An isoleucine sits at the heart of this site on the bacterial cell shape determination protein CcmA, offering a binder both a backbone to pair with and a hydrophobic side chain to cover. The binder here was an 89-residue minibinder. All the structures and outcomes below were computed from models of the interface, and none was measured.

Target sequence: MSMFSKEVGSKPEVRSAAAPVESALSIIATGMRITGDVETSGVLKVDGEINGSITGARQVLLGRGATVRGNVTAADVVIGGHVEGSVAALDRLELQATATIAGDIETRSIIVLEGARINGRVKMTDVAAVRSEPLRIARA

Starting binder: SELRRVARALRRLMREHGLPDYRVHIIPGTNPEGEVYFLMLNPPGGVTVAMVFYPDRPARSRIVSMRGVSERDRRALRRVLERLAREFQ

Here is the predicted structure of the unmutated complex.
Amino acid sequence: MSMFSKEVGSKPEVRSAAAPVESALSIIATGMRITGDVETSGVLKVDGEINGSITGARQVLLGRGATVRGNVTAADVVIGGHVEGSVAALDRLELQATATIAGDIETRSIIVLEGARINGRVKMTDVAAVRSEPLRIARA
Amino acid sequence: SELRRVARALRRLMREHGLPDYRVHIIPGTNPEGEVYFLMLNPPGGVTVAMVFYPDRPARSRIVSMRGVSERDRRALRRVLERLAREFQ
């Protein structure tokens, strides 16, 4: 009776976090009206209307004519339009001069152009640990 | 306008208290407590300091968040808000 050996190549699974990932761009054009939630992993540009929430995106760009009635969650959010609901910009929020937010804001960093308006509460979050864990995307 | 007067005073107070490198942004709006100016103060390479300023009740104004800021800057920012509130009582 000899030794039992497993012939299973044990390669450590290395997640390739160092290589840049090409972001898909999705566009909701002027005149489009969506009822329902939008989930994406890349960049979403909105120039139309969304009645629902946006989740999962790395970046959301709401153009001057955009309206979102629901919650917006992304790592980076740039708002030139109108949001009725909360905005969770995990890394950075930029409000352009035409932006209006009716709801609560949670972000690590905010930059504002003169003219923007916020009707709600603002919460600033801690800097996430850069080396230990990836950022968690909040669920809508 | 009152928003401009507050903005001008805030920028002056920031300089006077040794914080000239903060980018200052002021956003009018409301919260459940009423009319508010959101004061967003961005240090170089740092996290936004957020304050709420109540133009009709300046003494109720407060710091919402002040993370990643040195103890010296924390003390200066508190003094800035206190002075701002007094100037607009």

That isoleucine is the target's Ile118, and every residue numbered above 89 likewise belongs to the target. At the start, the binder's first strand ran along target Val112 and Arg117 through Gly120, while the rest of its sheet covered Ile110, Val122 and Met124. Every substitution was made in the binder, on the best design so far, which I call the parent sequence.

Trial 1 put glutamate in place of Pro20, serine in place of Gly29 and proline in place of Thr30. Loop residue Pro20 had no consistent contact. In the first strand, Gly29 grazed target Arg117 through Asn119, and Thr30 hydrogen-bonded to Ile118, Asn119 and Gly120. In the prediction, the trio rendered the binder far less sticky, and it was dropped. No reliable pose emerged. Proline lacks the amide hydrogen used in strand pairing, making it a suspect, but its effect was not isolated.

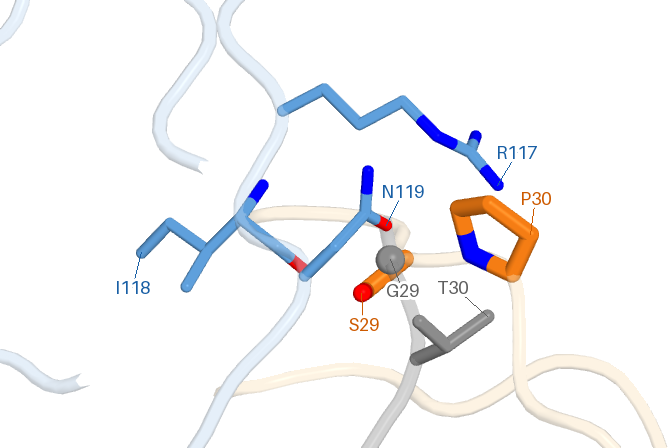
Proline in place of Thr30 and serine in place of Gly29 near target Arg117, Ile118 and Asn119, with old side chains gray, new ones orange and target residues blue. Dashes in these pictures mark polar contacts in a single prediction; the text follows the consensus of the predictions, so the two can differ.

Trial 2 put tyrosine in place of Ile27, a first-strand residue resting against target Val112, Arg117 and Ile118. Due to this substitution, the predicted interaction was badly undermined, and Ile27 stayed. The variant could not be placed with confidence, perhaps because the ring needed more room than the site offered.

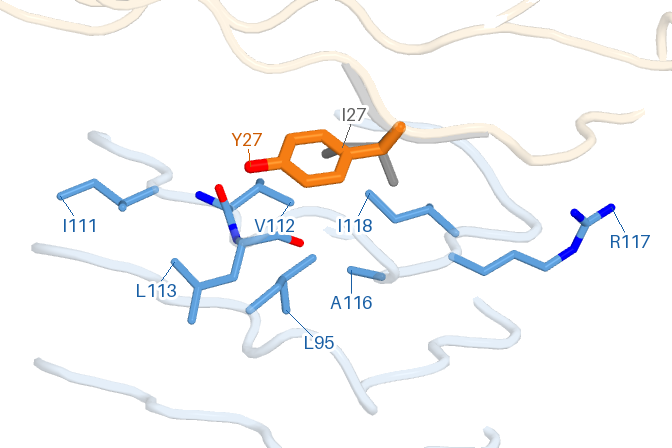
Tyrosine in place of Ile27 near target Val112, Arg117 and Ile118.

Trial 3 combined threonine in place of Asn31, arginine in place of Thr48 and tryptophan in place of Val64. Loop residue Thr48 had hydrogen-bonded to the target's Ile110 backbone and touched Ile110 and Met124. Asn31 only brushed Gly120 and Arg121, as Val64 did Val122. Together they weakened predicted binding and were discarded. With no dependable pose, crowding by the larger side chains is only a guess.

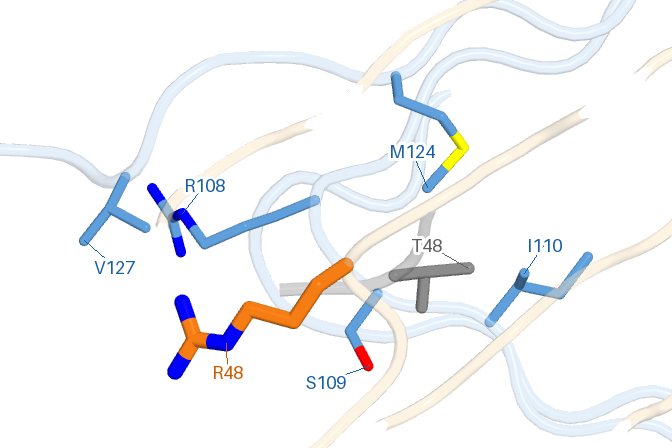
Arginine in place of Thr48 near target Arg108, Ile110 and Met124.

Trial 4 put alanine in place of Ile27, again facing target Val112, Arg117 and Ile118. The model's estimate was that this greatly strengthened binding, and the variant became the parent sequence. Ala27 touched only Ile118, but the binder shifted, its Arg4 forming a salt bridge with target Glu114 and its His25 reaching Ile111. Given the tyrosine result, a small residue here probably let the chains settle together better.

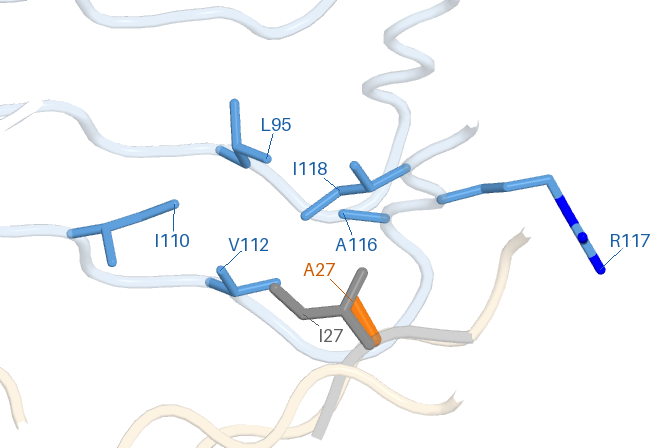
Alanine in place of Ile27 near target Val112, Arg117 and Ile118.

Trial 5 put histidine in place of Phe38, which lay against target Ile118 and Val122 from the second strand. This rendered the modelled binder stickier, and it was carried forward. His38 kept that packing and added hydrogen bonds to the backbones of Ile118 and Gly120, while binder Met40 traded Val122 for Val112. The polar ring likely satisfied backbone groups that phenylalanine could only cover.

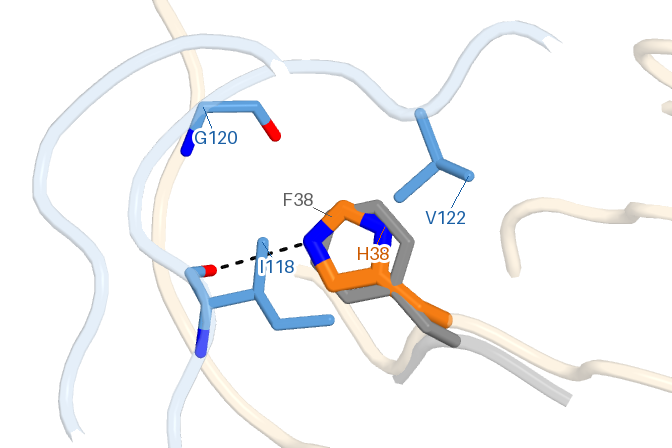
Histidine in place of Phe38 near target Ile118, Gly120 and Val122.

Trial 6 brought leucine in place of Val47, glycine in place of Ala50 and tyrosine in place of Ser65. Val47 had touched target Arg108 from a loop, and the other two met Met124 from the third and fourth strands. With these substitutions the computed interaction was severely undermined, so none was kept. Tyr65 covered Val122 and Met124, but Leu47 and Gly50 lost touch, and the shifted binder gave up the hydrogen bonds from Asn42 and Thr48 to target Ile110. New contacts from binder Arg67 to Asp126 and Val127 apparently could not compensate.

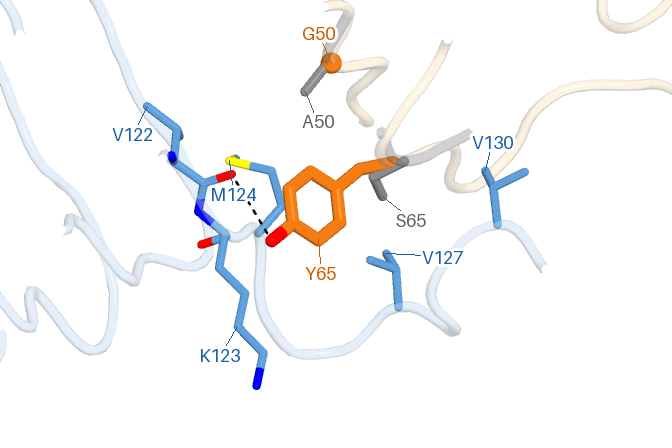
Tyrosine in place of Ser65 and glycine in place of Ala50 near target Val122 and Met124.

Trial 7 put tryptophan in place of Pro32, a loop residue leaning on target Arg121. The substitution weakened predicted binding and was set aside. Trp32 found no lasting partner, so the loop seems to have given up a contact for nothing.

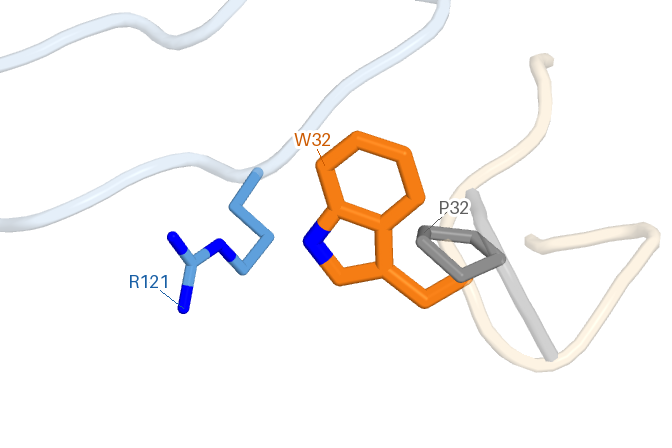
Tryptophan in place of Pro32 near target Arg121.

Trial 8 put glutamate in place of Val52, a third-strand residue without a regular target contact. By the model's reckoning, binding was about unchanged, and the parent sequence stood. Glu52 formed a salt bridge with target Arg121. As the pose shifted, binder Asn31 met Gly120 and Thr30 lost its backbone bond to Ile118, so gains and losses may have cancelled.

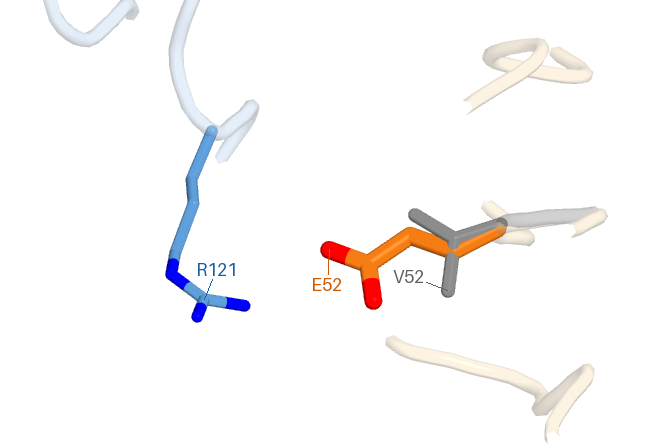
Glutamate in place of Val52 near target Arg121.

Trial 9 put glutamine in place of His38, the ring that bonded to target Ile118 and Gly120 and touched Val122. This made the binder far less sticky in the prediction, so histidine stayed. The pose was different, with Gln38 against Ile110, Ile111 and Val112 and bonded to the Val112 backbone. Since phenylalanine had also sat against Ile118 and Val122, a flat ring probably mattered alongside hydrogen bonding.

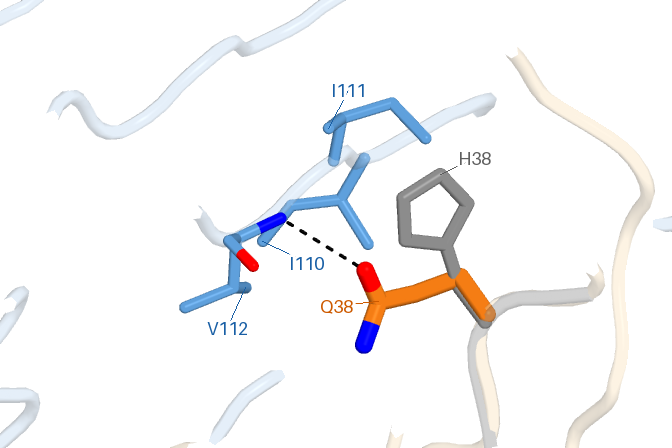
Glutamine in place of His38 near target Ile110, Ile111 and Val112.

Trial 10 changed loop residues, with aspartate in place of Pro32, isoleucine in place of Val47 and arginine in place of Asp56. Pro32 had touched target Arg121, Val47 had touched Arg108, and Asp56 had no stable partner. Due to the combination, the modelled interaction was undermined, and it was dropped. Asp32 made a salt bridge with Arg121, but neither Ile47 nor Arg56 engaged the target. Binder Thr48 let go of Ile110 and Thr30 lost its bond to Ile118, which may have outweighed the new charge pair.

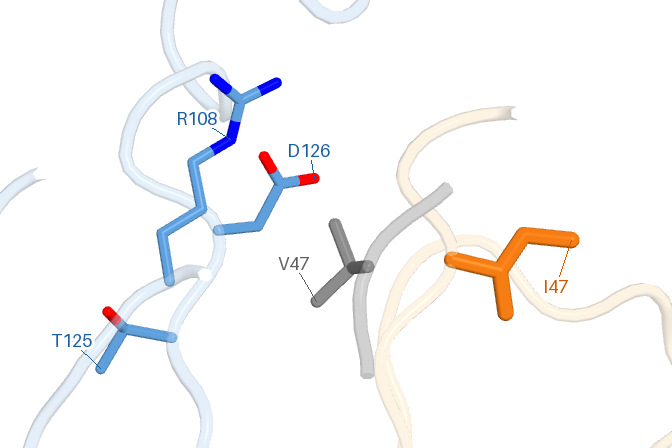
Isoleucine in place of Val47 near target Arg108, Thr125 and Asp126.

Trial 11 put tyrosine in place of Thr30, whose backbone bonded to target Ile118, Asn119 and Gly120 and whose hydroxyl also reached Asn119. This weakened computed binding and was not kept. The Ile118 bond and the side-chain bond disappeared, and binder Pro32 left Arg121, although Pro28 and Met40 gained some packing. The large ring may have disturbed the end of the strand.

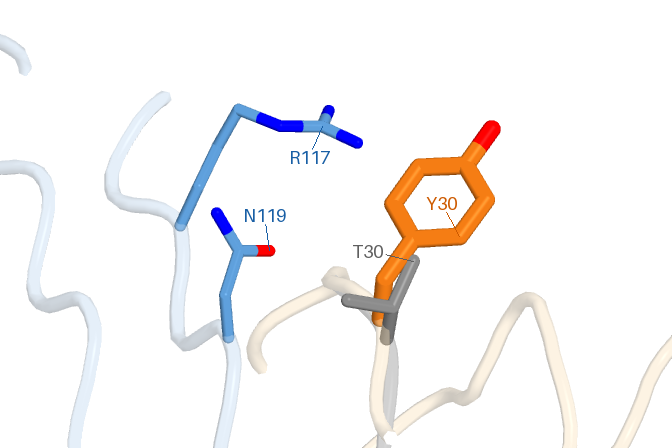
Tyrosine in place of Thr30 near target Arg117 and Asn119.

Trial 12 combined serine in place of His25, aspartate in place of Pro32 and phenylalanine in place of Met40. First-strand His25 had touched target Ile111 and Val112 and bonded to the latter's backbone, Pro32 had met Arg121, and second-strand Met40 had covered Ile110 and Val112. The prediction was that the set strengthened binding, and it became the parent sequence. Ser25 kept the Val112 bond, Asp32 paired with Arg121, and Phe40 spanned Ile110, Val112, Ile118 and Val122. Binder Asn31 gained Gly120, while Thr30 lost its Ile118 bond. Fuller hydrophobic coverage is a plausible reason, but no substitution can be credited alone.

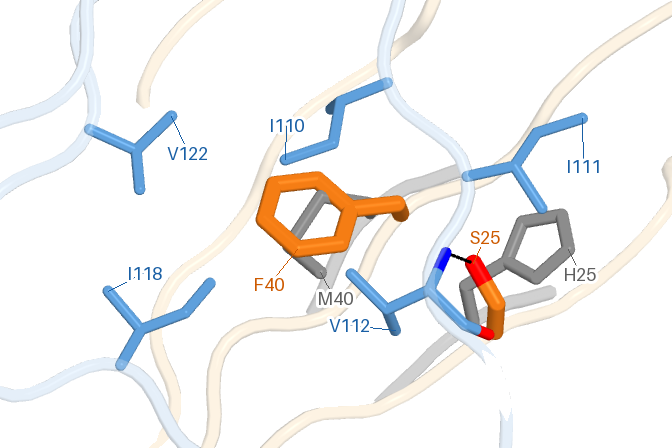
Phenylalanine in place of Met40 and serine in place of His25 near target Ile110, Val112, Ile118 and Val122.

Trial 13 put phenylalanine in place of His38, alanine in place of Thr48 and phenylalanine in place of Val69. His38 had bonded to the target backbone at Ile118 and Gly120, and Thr48 at Ile110, while loop residue Val69 had no persistent contact. The set rendered the modelled binder less sticky and was discarded. Those side-chain bonds vanished, as did a salt bridge from binder Glu33 to Arg121, though new hydrogen bonds reached Arg108, Ile118 and Met124. Trial 5 suggests that losing histidine contributed.

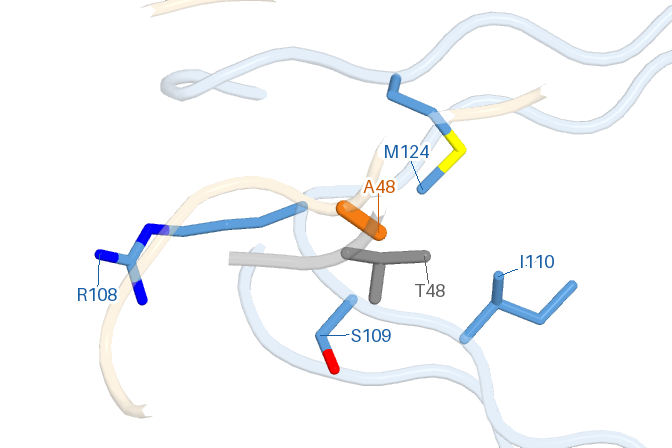
Alanine in place of Thr48 near target Arg108, Ile110 and Met124.

Trial 14 put leucine in place of Thr30, by now bonded to target Asn119 and Gly120. With this substitution the predicted interaction was essentially undisturbed, and threonine stayed. Leu30 kept the backbone bonds and lost only the side-chain bond to Asn119. The hydroxyl therefore looked dispensable, and tyrosine's cost more likely came from its size or shape.

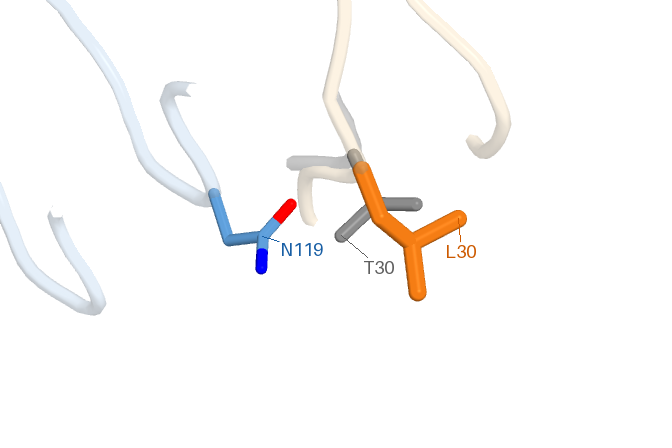
Leucine in place of Thr30 near target Asn119.

Trial 15 put lysine in place of Arg23, which lay against target Ile111 from the first strand. This left computed binding about unchanged and was not adopted. Lys23 made no sustained contact, suggesting that the Ile111 contact had been worth little.

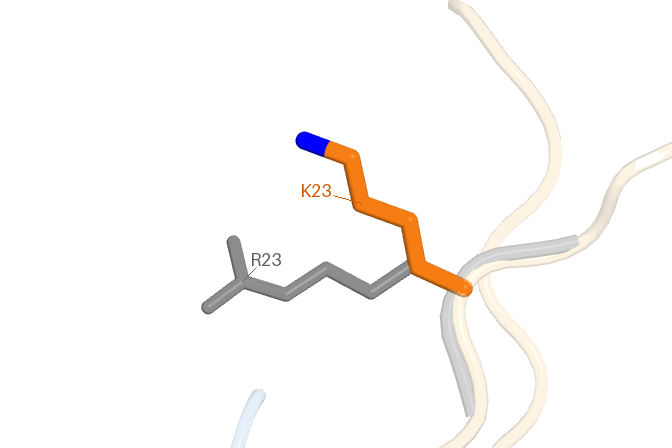
Lysine in place of the binder's Arg23.

Trial 16 put aspartate in place of Asn31, a loop residue touching target Gly120. The model's guess was that binding stayed much the same, so the parent sequence stood. Asp31 also touched Gly120, presumably because the two side chains are so alike in shape.

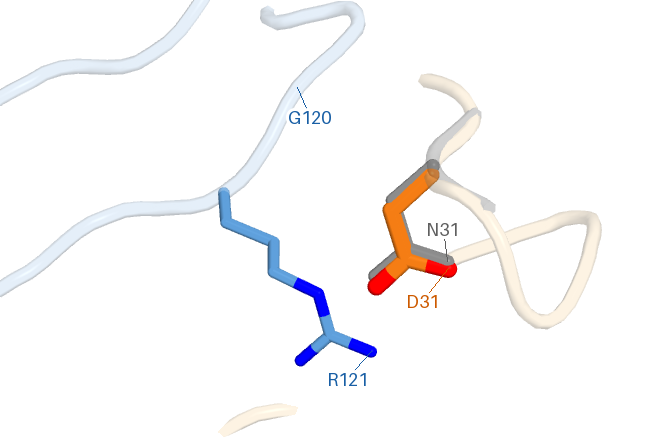
Aspartate in place of Asn31 near target Gly120 and Arg121.

Trial 17 put valine in place of Ile26, a first-strand residue that only skimmed target Val112. In the prediction, the binder was hardly more or less sticky, and Ile26 remained. Val26 was just as marginal, so the missing carbon probably mattered little to the interface.

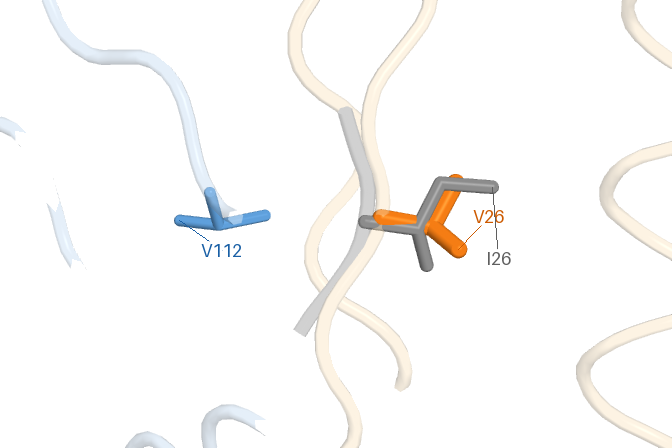
Valine in place of Ile26 near target Val112.

Trial 18 put valine in place of Gly29, which lightly brushed target Arg117, Ile118 and Asn119. Due to this substitution, the predicted interaction was heavily undermined, and glycine stayed. Val29 pressed on Ile118 and the binder shifted. Its Ala27 lost contact with Ile118, Pro28 lost its backbone bond there, and Thr30 lost its backbone bond to Asn119 while regaining one to Ile118. New packing on target Glu114 and Leu135 did not make up the difference. A branched side chain probably wedged the paired strands apart.

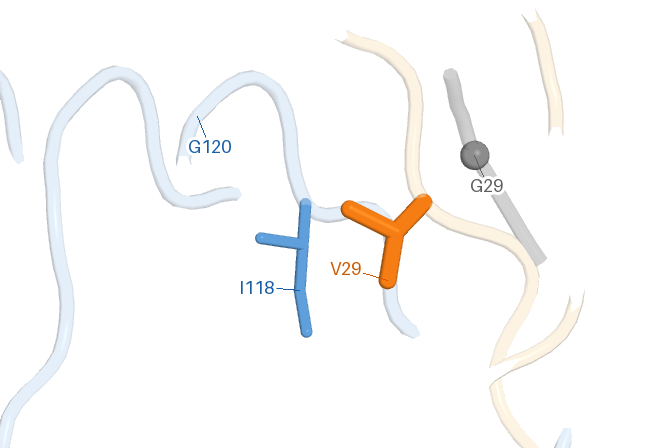
Valine in place of Gly29 near target Ile118 and Gly120.

The best design overall was the parent sequence from trial 12, carrying Ser25, Ala27, Asp32, His38 and Phe40. It ranked far above the start, with a confidently predicted interface.

Final binder: SELRRVARALRRLMREHGLPDYRVSIAPGTNDEGEVYHLFLNPPGGVTVAMVFYPDRPARSRIVSMRGVSERDRRALRRVLERLAREFQ

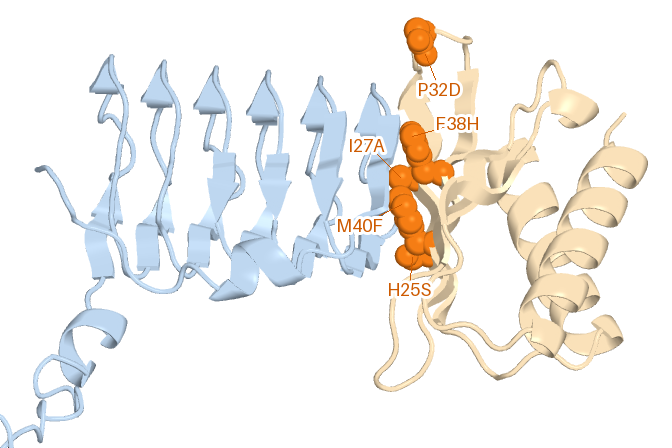
The whole final complex, with the target pale blue, the binder pale orange and side chains that differ from the start as orange spheres.

Against this target, the predictions favored a binder strand that pairs closely with Ile118 through Gly120, using the backbones of binder positions 28 and 30. That strand did best with small residues, alanine at 27 and glycine at 29, while position 30 accepted threonine or leucine. Beside it, histidine at 38 was preferred, combining a ring against target Ile118 and Val122 with hydrogen bonds to the backbone.

Phenylalanine at 40 over the hydrophobic patch, serine at 25 by target Val112 and aspartate at 32 by Arg121 were favored as a group, though a salt bridge to Arg121 did not by itself ensure a gain. The best model also kept binder Asn42 and Thr48 bonded to the Ile110 backbone, and the small Ala50 and Ser65 against Met124. The predictions argued against bulk at 27 or 29, tyrosine at 30, tryptophan at 32, glutamine at 38, and combinations that pulled the binder off target Ile110.